User: My target is a DUF3224 domain-containing protein from Microbacteriaceae: MWDANGRTPDFETGTPLAGYFIRRVFEELADAPEAEGVILGTSQVLMVSAFDAESGSGTYVAIDSFEGEIGGRQGSISFWHTSTADHGAFLAAEAQLKVVPGSGTGQLAGARGWGRILNRGEAEVLELTLEFADEQDAEDAEVDIAIGKLEPPHG

The starting design is a 65-residue minibinder: MIRNAIILGMIREVEVEPVDGDDDEEEALEALADAYYAFFGGSEDEDESDEAKRRRKRRLLEALS

Backbone model:
């Protein structure tokens, strides 16, 4: 029927294509004295991968739509991320995670940022750094969205 | 000053569903679990035991069912 990689009948590369809907929960990380804030909430993820389980080689790309609280700011935000493995080896230089510009709502309006997903012991951890140009800009964006006046900038 | 604060959250995958459903969802979910193991197996904590890595994979598979 279907093999473990799911794309046998049409054609395959050496790293067959697959897609997944994922739901994630984000909780406070114990023993994290360096953290200056917590990520609490949930995300819905659309993930596409080109991965060969036998070799341990491949790449994924995903976008999370997050809702909850980040560093005390309640709202929603989107972030995209990617990682590549080469014969089981994590390629750190190929990994990226970034906030989608313009995706923030509520107290996260105007957020920009970057981060990474890493292992700490048995835990999988999201590390984010957020920037806001101005508290007033974030509040103005929230009001404009609520009344429908905000237009997307080109560029 | 405060613009580069590091914010942390522990991730748990609680539901996973293949986009392009096959007759054998279990094989697709196993392949995803293997991908997760490979994509994050290169953390700076490479000294953690293989048992810890396999337990993480098993927890992911249980959440996916």
């Amino acid at each position: 029927m279907w093999d473990a990689n799911g794309r046998t009948p049409d054609f395959e590369t050496g790293t067959p294509l697959a897609g997944y809907f994922i739901r994630r929960v984000f909780e406070e990380l114990a023993d994290a004295p360096e953290a200056e804030g917590v990520i609490l909430g949930t995300s819905q993820v659309l993930m596409v991968s080109a991965f060969d389980a036998e070799s341990g080689s491949g790449t994924y790309v995903a976008i999370d739509s997050f809702e909850g609280e980040i560093g005390g700011r309640q709202g929603s935000i989107s972030f995209w991320h990617t990682s590549t493995a080469d014969h089981g080896a994590f390629l750190a230089a190929e990994a990226q995670l970034k906030v989608v510009p313009g995706s923030g709502t509520g107290q996260l309006a105007g957020a920009r940022g970057w981060g990474r997903i890493l292992n700490r012991g048995e835990a999988e951890v999201l590390e984010l750094t957020l920037e806001f140009a101005d508290e007033q800009d974030a509040e103005d964006a929230e009001v404009d969205i609520a009344i429908g006046k905000l237009e997307p900038p080109h560029g | 000053m405060i613009r580069n604060a590091i914010i942390l959250g522990m991730i748990r995958e609680v539901e996973v569903e293949p986009v392009d459903g096959d007759d054998d969802e279990e094989e697709a979910l196993e392949a995803l679990a293997d991908a997760y193991y490979a994509f994050f197996g290169g953390s700076e904590d490479e000294d953690e035991s293989d048992e810890a890595k396999r337990r993480r994979k098993r927890r992911l598979l249980e959440a996916l069912s």

Where does it sit?

Expert: A long binder strand pairs with the target's backbone, running past Gly37 and Ile39, Glu124 to Leu128, and Gly19 to Glu27. The binder's first helix lies across the target's Tyr20, Met47, Phe51 and Tyr60. All structures and outcomes here are computed, so experiments might show something different.

User: Does valine in place of the binder's Asp23 improve binding?

Expert: Yes, a gain is predicted. Neither residue at this loop position keeps contact with the target, and binder Ala28 loses a backbone hydrogen bond to target Tyr20, so the contacts don't explain it. This candidate becomes the working design.

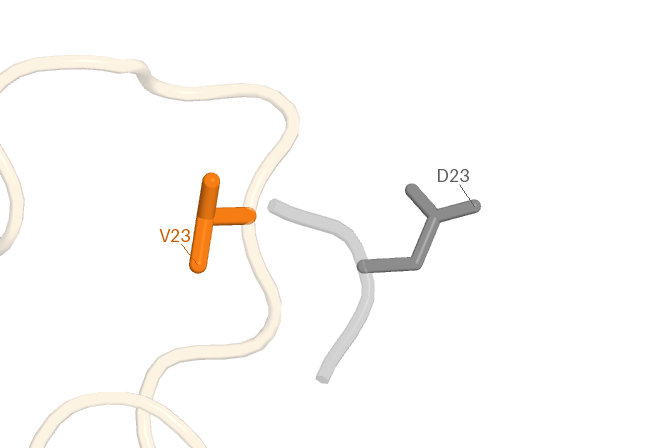
Valine (orange) in place of Asp23 (gray), with the old binder overlaid on the new pose and no target residue (otherwise blue) near enough to draw. Only one of the repeated predictions is pictured each time, with dashes for its possible hydrogen bonds; only those that persist from model to model count as bonds in the text.

User: I'm thinking about arginine in place of Glu13, glutamate in place of Ala28 and phenylalanine in place of Arg56. Worth it?

Expert: Probably not; predicted binding falls sharply, and no reliable complex emerges. In the working design, strand residue Glu13 forms a salt bridge with target Arg24, which arginine might repel. On the helices, Ala28 grazes target Tyr20 and Arg56 hydrogen-bonds to target Asn119. Any of these mutations could contribute.

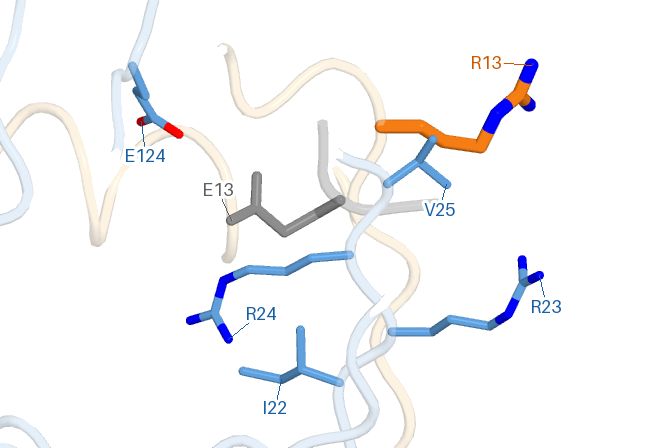
Arginine in place of Glu13, with target Ile22, Arg24 and Glu124.

User: Does leucine in place of Ile6 reduce affinity?

Expert: No, predicted affinity holds. This loop residue keeps its backbone bond to target Glu36, adds one to Leu128 and shifts its packing from Glu127 to Glu36. With no net benefit, the working design keeps isoleucine.

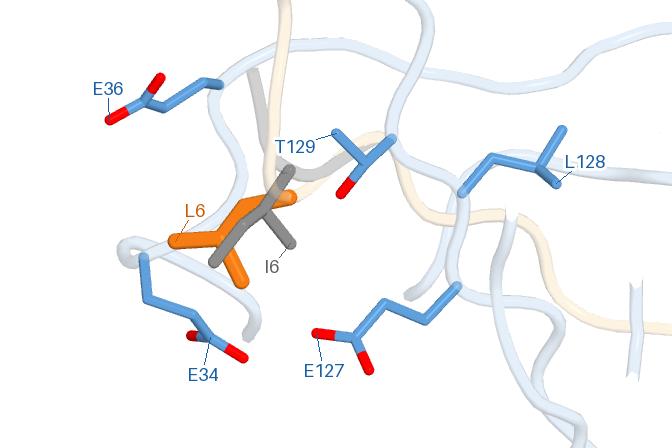
Leucine in place of Ile6, with target Glu36, Glu127 and Leu128.

User: Would leucine in place of Ala28 keep, gain or lose binding?

Expert: It is predicted to lose a great deal, and the binder can no longer be placed with confidence. Alanine only brushes target Tyr20, so this helix position may have little room for more, though no dependable structure confirms that.

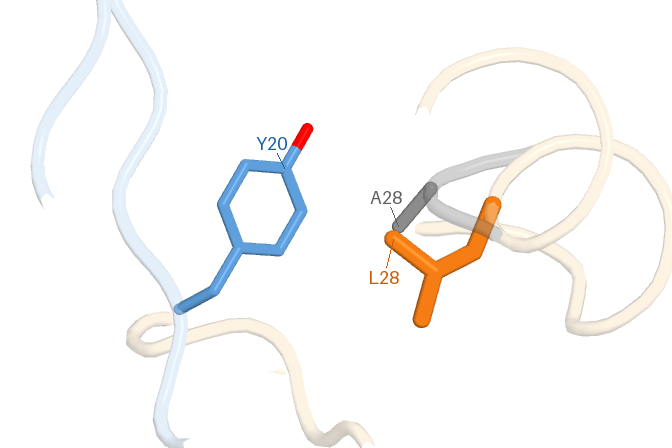
Leucine in place of Ala28, with target Tyr20.

User: Does binding improve with valine in place of Glu13, phenylalanine in place of Leu32 and leucine in place of Phe39?

Expert: Yes, predicted binding improves. Val13 still touches target Ile22, giving up the salt bridge to Arg24 but also removing a negative charge near target Glu124. On the helix, Phe32 retains the target's Tyr20 and Met47 and reaches Ile22, while Leu39 occupies much the same pocket by target Phe51 and Tyr60. Less repulsion and fuller packing may both help, but their shares can't be separated. All three enter the working design.

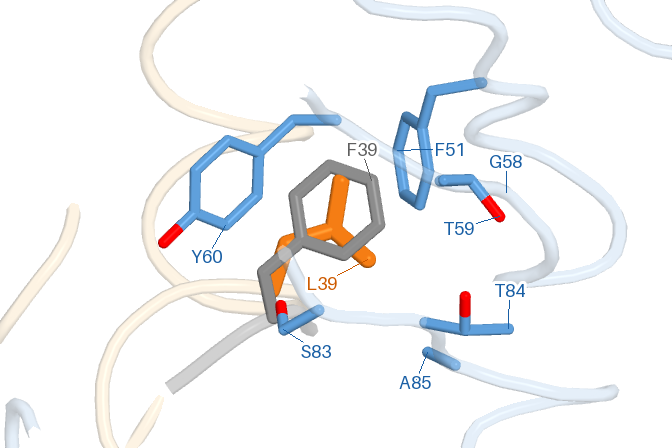
Leucine in place of Phe39, with target Phe51, Tyr60 and Ser83.

User: Is it worth putting serine in place of Glu15, leucine in place of Glu17 and methionine in place of Leu39?

Expert: Not for binding; no change is expected. Both strand positions keep their backbone bonds, although Ser15 gives up packing and a salt bridge with target Arg23. Met39 stays against target Phe51 and Tyr60 but loses Thr84 and Ala85. The pocket seems to accept another flexible hydrophobic side chain.

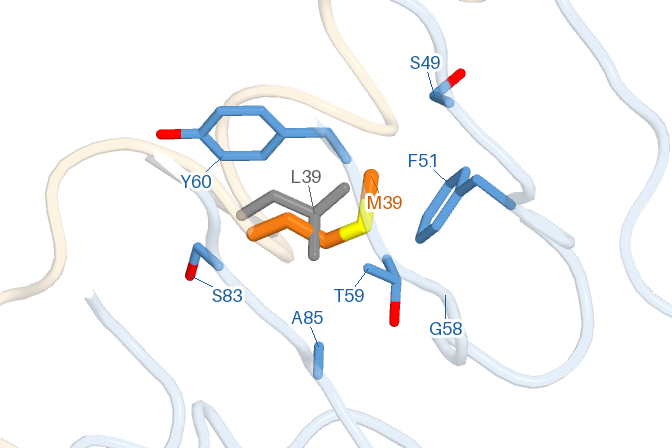
Methionine in place of Leu39, with target Phe51, Tyr60 and Ala85.

User: Does affinity drop with tryptophan in place of Leu8, lysine in place of Ala28 and glutamine in place of Leu39?

Expert: Yes, it is predicted to drop. On the strand, Trp8 touches more of the target, including Leu29 and Leu118, while Lys28 skims target Tyr20 as alanine does. Gln39 hydrogen-bonds to the backbone of target Thr59 and Tyr60. Burying its polar amide, or enlarging position 28, might outweigh the added contacts, but no single cause is isolated.

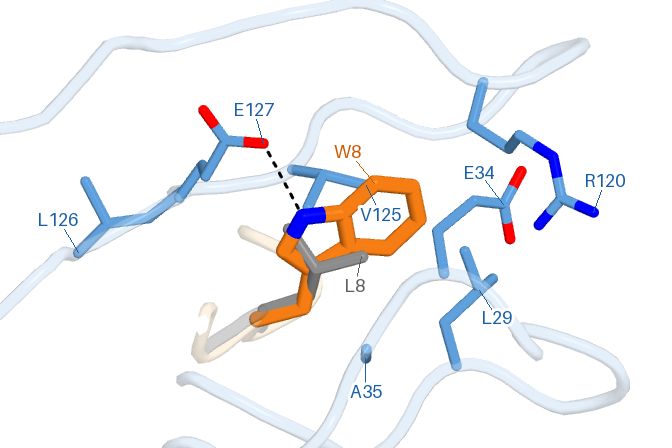
Tryptophan in place of Leu8, with target Leu29, Val125 and Glu127.

User: What should I expect from tyrosine in place of Gly21, tryptophan in place of Ala31 and histidine in place of Lys53?

Expert: A predicted loss of binding. Loop position 21 has no lasting target contact either way. On the helices, Trp31 only grazes target Tyr20, like alanine, and His53 loses a faint touch on target Gly88. Binder Phe32 also leaves target Met47, so the added bulk may disturb nearby packing.

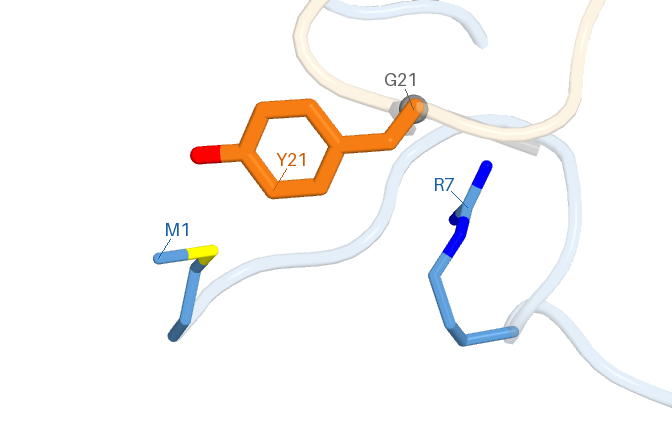
Tyrosine in place of Gly21, with target Met1 and Arg7.

User: Does proline in place of Asp20 improve binding?

Expert: No, it makes predicted binding worse. Proline gives this loop position a contact with target Gly6, but binder Gly42 loses its backbone bond to target Asn119, and binder Glu44 its salt bridge to target Arg120. Proline's rigid backbone may suit the loop poorly.

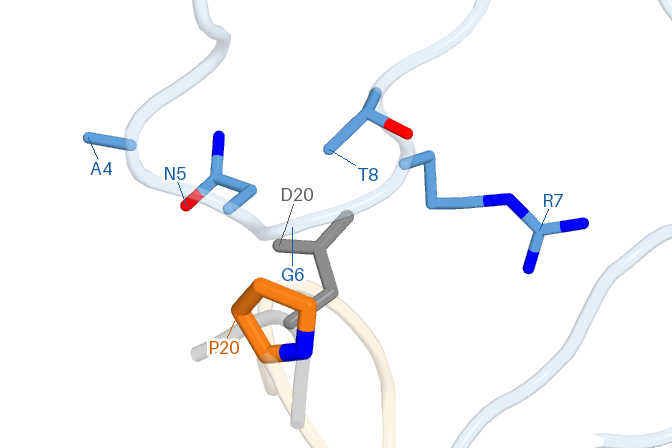
Proline in place of Asp20, with target Asn5, Gly6 and Arg7.

User: How about tryptophan in place of Phe32? Worth it?

Expert: Not for binding, which is expected to stay level. The larger ring covers the same target residues, Tyr20, Ile22 and Met47, while the backbone bond to Tyr20 disappears. The working design keeps phenylalanine.

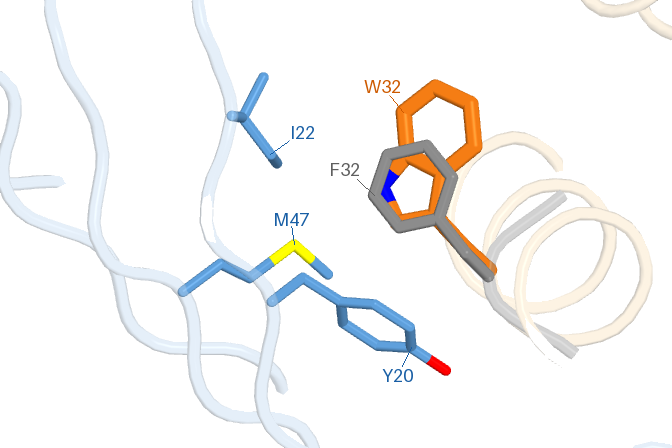
Tryptophan in place of Phe32, with target Tyr20, Ile22 and Met47.

User: Does leucine in place of Glu17, alone, reduce affinity?

Expert: No, modelled affinity stays as it is. Both residues pair with target Phe21 through the backbone, which probably leaves the side chain free to vary.

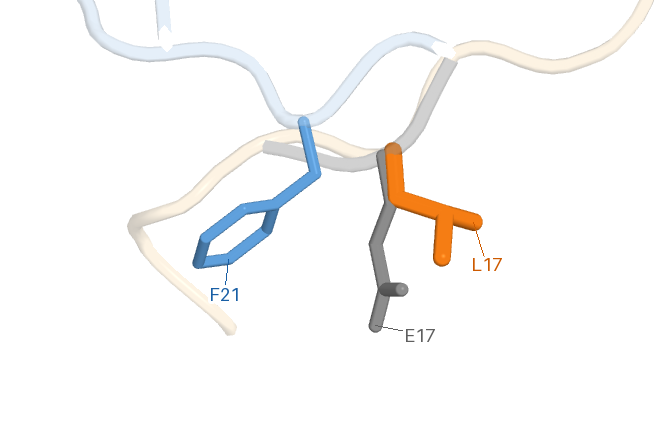
Leucine in place of Glu17, with target Phe21.

User: Is binding kept, gained or lost with alanine in place of Ile7, serine in place of Glu15 and lysine in place of Glu17?

Expert: It is predicted to be kept. Ala7 still touches the target's Gly37 and Ile39 but no longer Val38, Ile70, Gly71 or Leu130, and Ser15 loses the salt bridge to target Arg23. All three strand positions retain their backbone bonds, and binder Ile6 adds others, which may offset the lost packing.

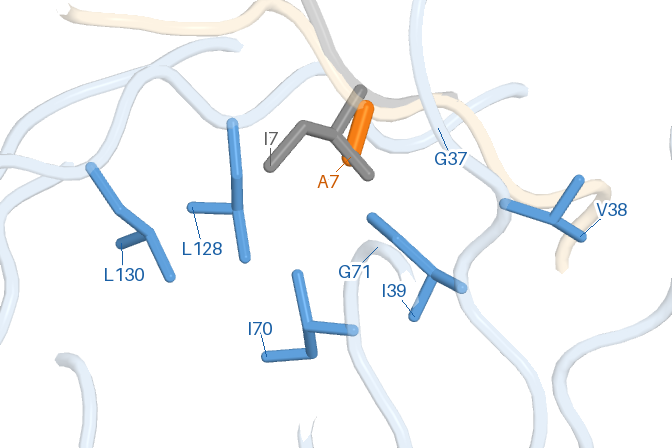
Alanine in place of Ile7, with target Ile39, Ile70 and Leu130.

User: Does isoleucine in place of Phe40 improve binding?

Expert: No, the prediction is roughly neutral. Just past the first helix, isoleucine keeps target Tyr60 and trades Met47 and His81 for Glu124. An aromatic ring seems unnecessary here.

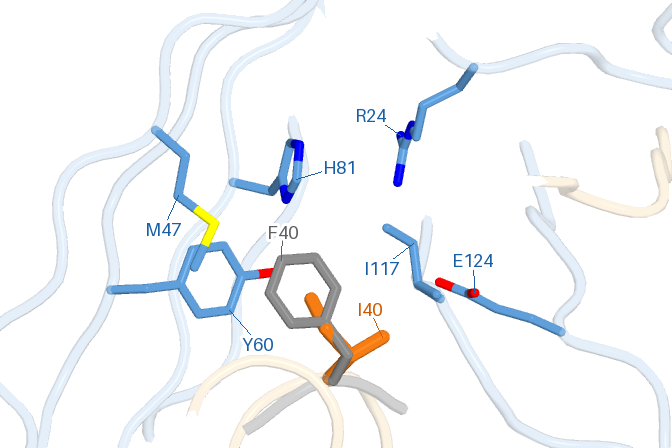
Isoleucine in place of Phe40, with target Met47, Tyr60, His81 and Glu124.

User: I'm considering lysine in place of Ile11. Worth it?

Expert: Probably not; binding is predicted to fall. This strand isoleucine nestles among target residues including Phe26, Ile117, Val125 and Leu126. Lysine forms a salt bridge with target Glu124, but loses Val125 and Leu126 and brings its positive charge close to Arg24. The new bridge apparently cannot repay the repulsion and poorer hydrophobic fit.

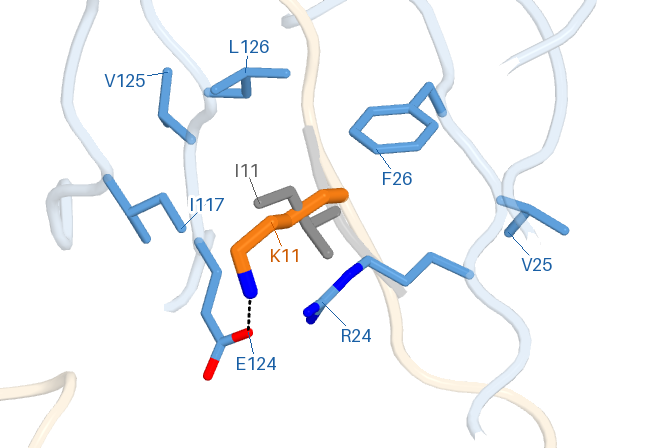
Lysine in place of Ile11, with target Arg24, Phe26, Ile117 and Glu124.

User: Does tyrosine in place of Asn4 reduce affinity?

Expert: No, computed affinity is about the same. Asparagine, on the first strand, makes only glancing contacts, whereas tyrosine hydrogen-bonds to target Arg73, lies against Phe132 and pairs with the Leu130 backbone. Losses elsewhere, such as binder Ala5 leaving target Glu36, may cancel the benefit.

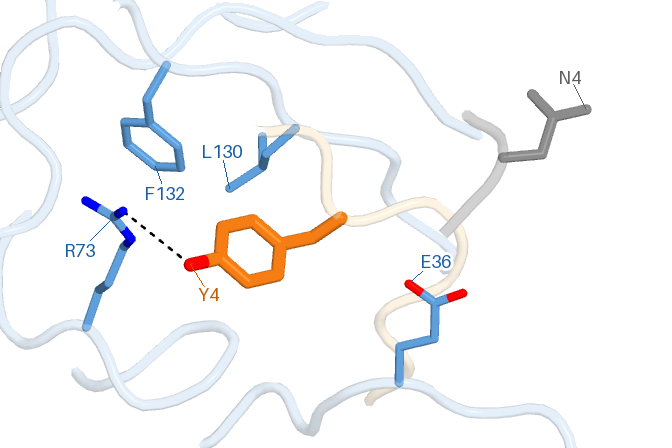
Tyrosine in place of Asn4, with the old binder overlaid on the new pose, beside target Arg73, Leu130 and Phe132.

User: Would a candidate with alanine in place of Ile6, aspartate in place of Glu25 and phenylalanine in place of Ala38 keep, gain or lose binding?

Expert: It is expected to gain. On the helix, Phe38 keeps alanine's contact with target Phe51 and extends to Gly56 and Gly88, while position 25 stays off the interface. Ala6 rests on target Glu36 instead of Glu127, and binder Ile2 gains a backbone bond to target Phe132. Broader aromatic packing is a plausible contributor, though it isn't tested alone. The working design takes all three.

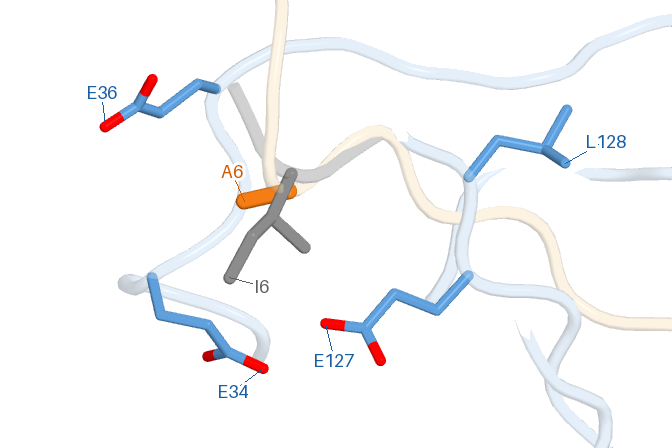
Alanine in place of Ile6, with target Glu36 and Glu127.

User: Does valine in place of Tyr37 improve binding?

Expert: Yes, according to the prediction. Neither side chain at this helix position holds a target contact, and binder Glu44 and Arg55 actually lose some, so the interface offers no clear reason. Valine joins the working design.

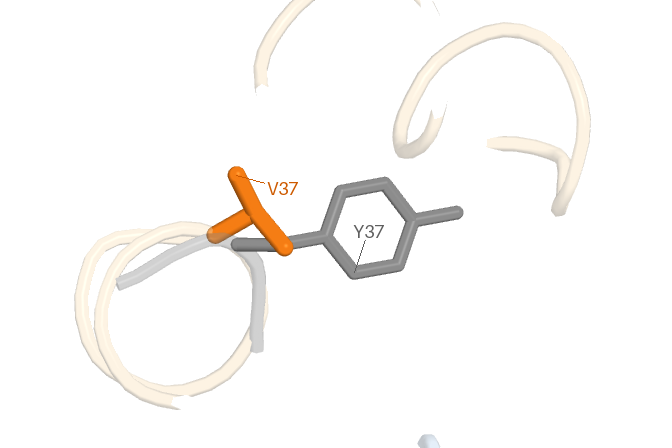
Valine in place of Tyr37, with no target residue near enough to draw.

User: Is alanine in place of Val19 worth making?

Expert: Not for binding; no change is expected. This loop residue keeps its backbone bond to target Gly19 and its packing against Phe21, exchanging Tyr20 for Trp2. The smaller side chain seems sufficient, but valine stays.

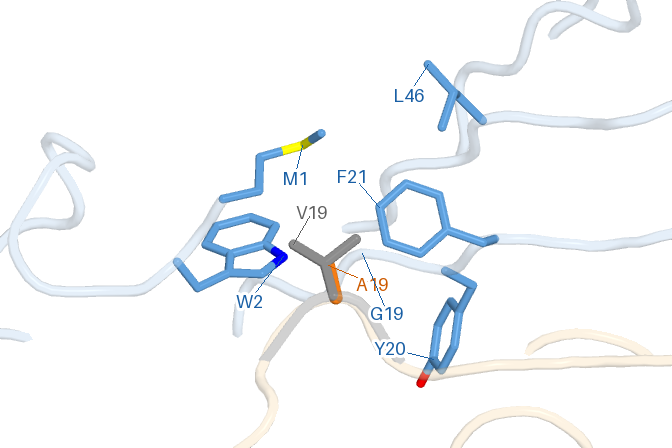
Alanine in place of Val19, with target Trp2, Gly19, Tyr20 and Phe21.

User: Does alanine in place of Gly9 reduce affinity?

Expert: No, predicted affinity is essentially unchanged. The strand keeps its backbone bond to target Leu126, and the new methyl group meets Phe26 and Ile39, while binder Leu8 shifts from target Val125 to Leu29. There appears to be room for a methyl, without any advantage.

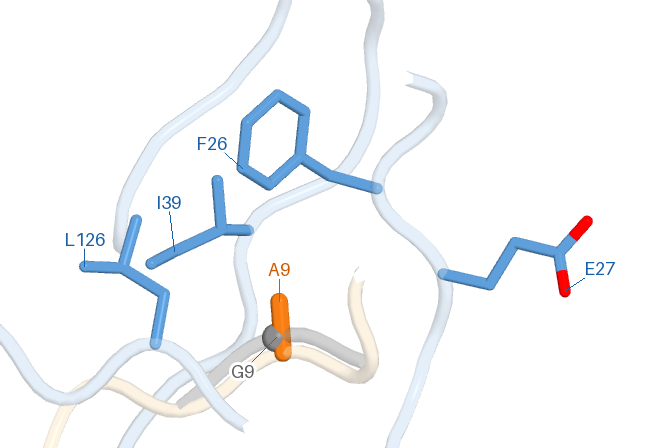
Alanine in place of Gly9, with target Phe26, Ile39 and Leu126.

User: Which design comes out best overall?

Expert: The current working design, predicted to bind far better than the start: MIRNAAILGMIRVVEVEPVDGDVDDEEALEAFADAYVFLFGGSEDEDESDEAKRRRKRRLLEALS

It carries Ala6, Val13, Val23, Asp25, Phe32, Val37, Phe38 and Leu39, and its interface is modelled with confidence.

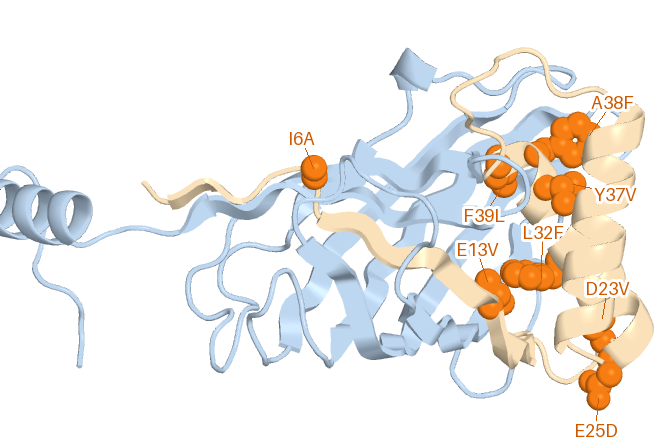
The whole final complex, with the target pale blue, the binder pale orange and side chains that differ from the start as orange spheres.

User: What does this target want from a binder?

Expert: The predictions favor a long strand held by backbone pairing from about binder position 7 to 17, with a hydrophobic side chain such as isoleucine at 11, against target Phe26 and Ile117. Binder positions 7, 15 and 17 tolerate the substitutions tried, with their backbone bonds intact.

Along the helix, they favor an aromatic residue at 32 against target Tyr20 and Ile22, phenylalanine at 38 beside target Phe51, leucine or methionine at 39, and phenylalanine or isoleucine at 40 against target Tyr60. Support for the changes at 32, 38 and 39, and for uncharged valine at 13, comes from grouped mutations. Valines at 23 and 37 are each favored without steady target contact.

The predictions argue against lysine at 11, proline at 20 and enlarging Ala28, and less certainly against glutamine at 39 or bulk at 21 and 31. Extra contacts alone do not reliably raise predicted binding.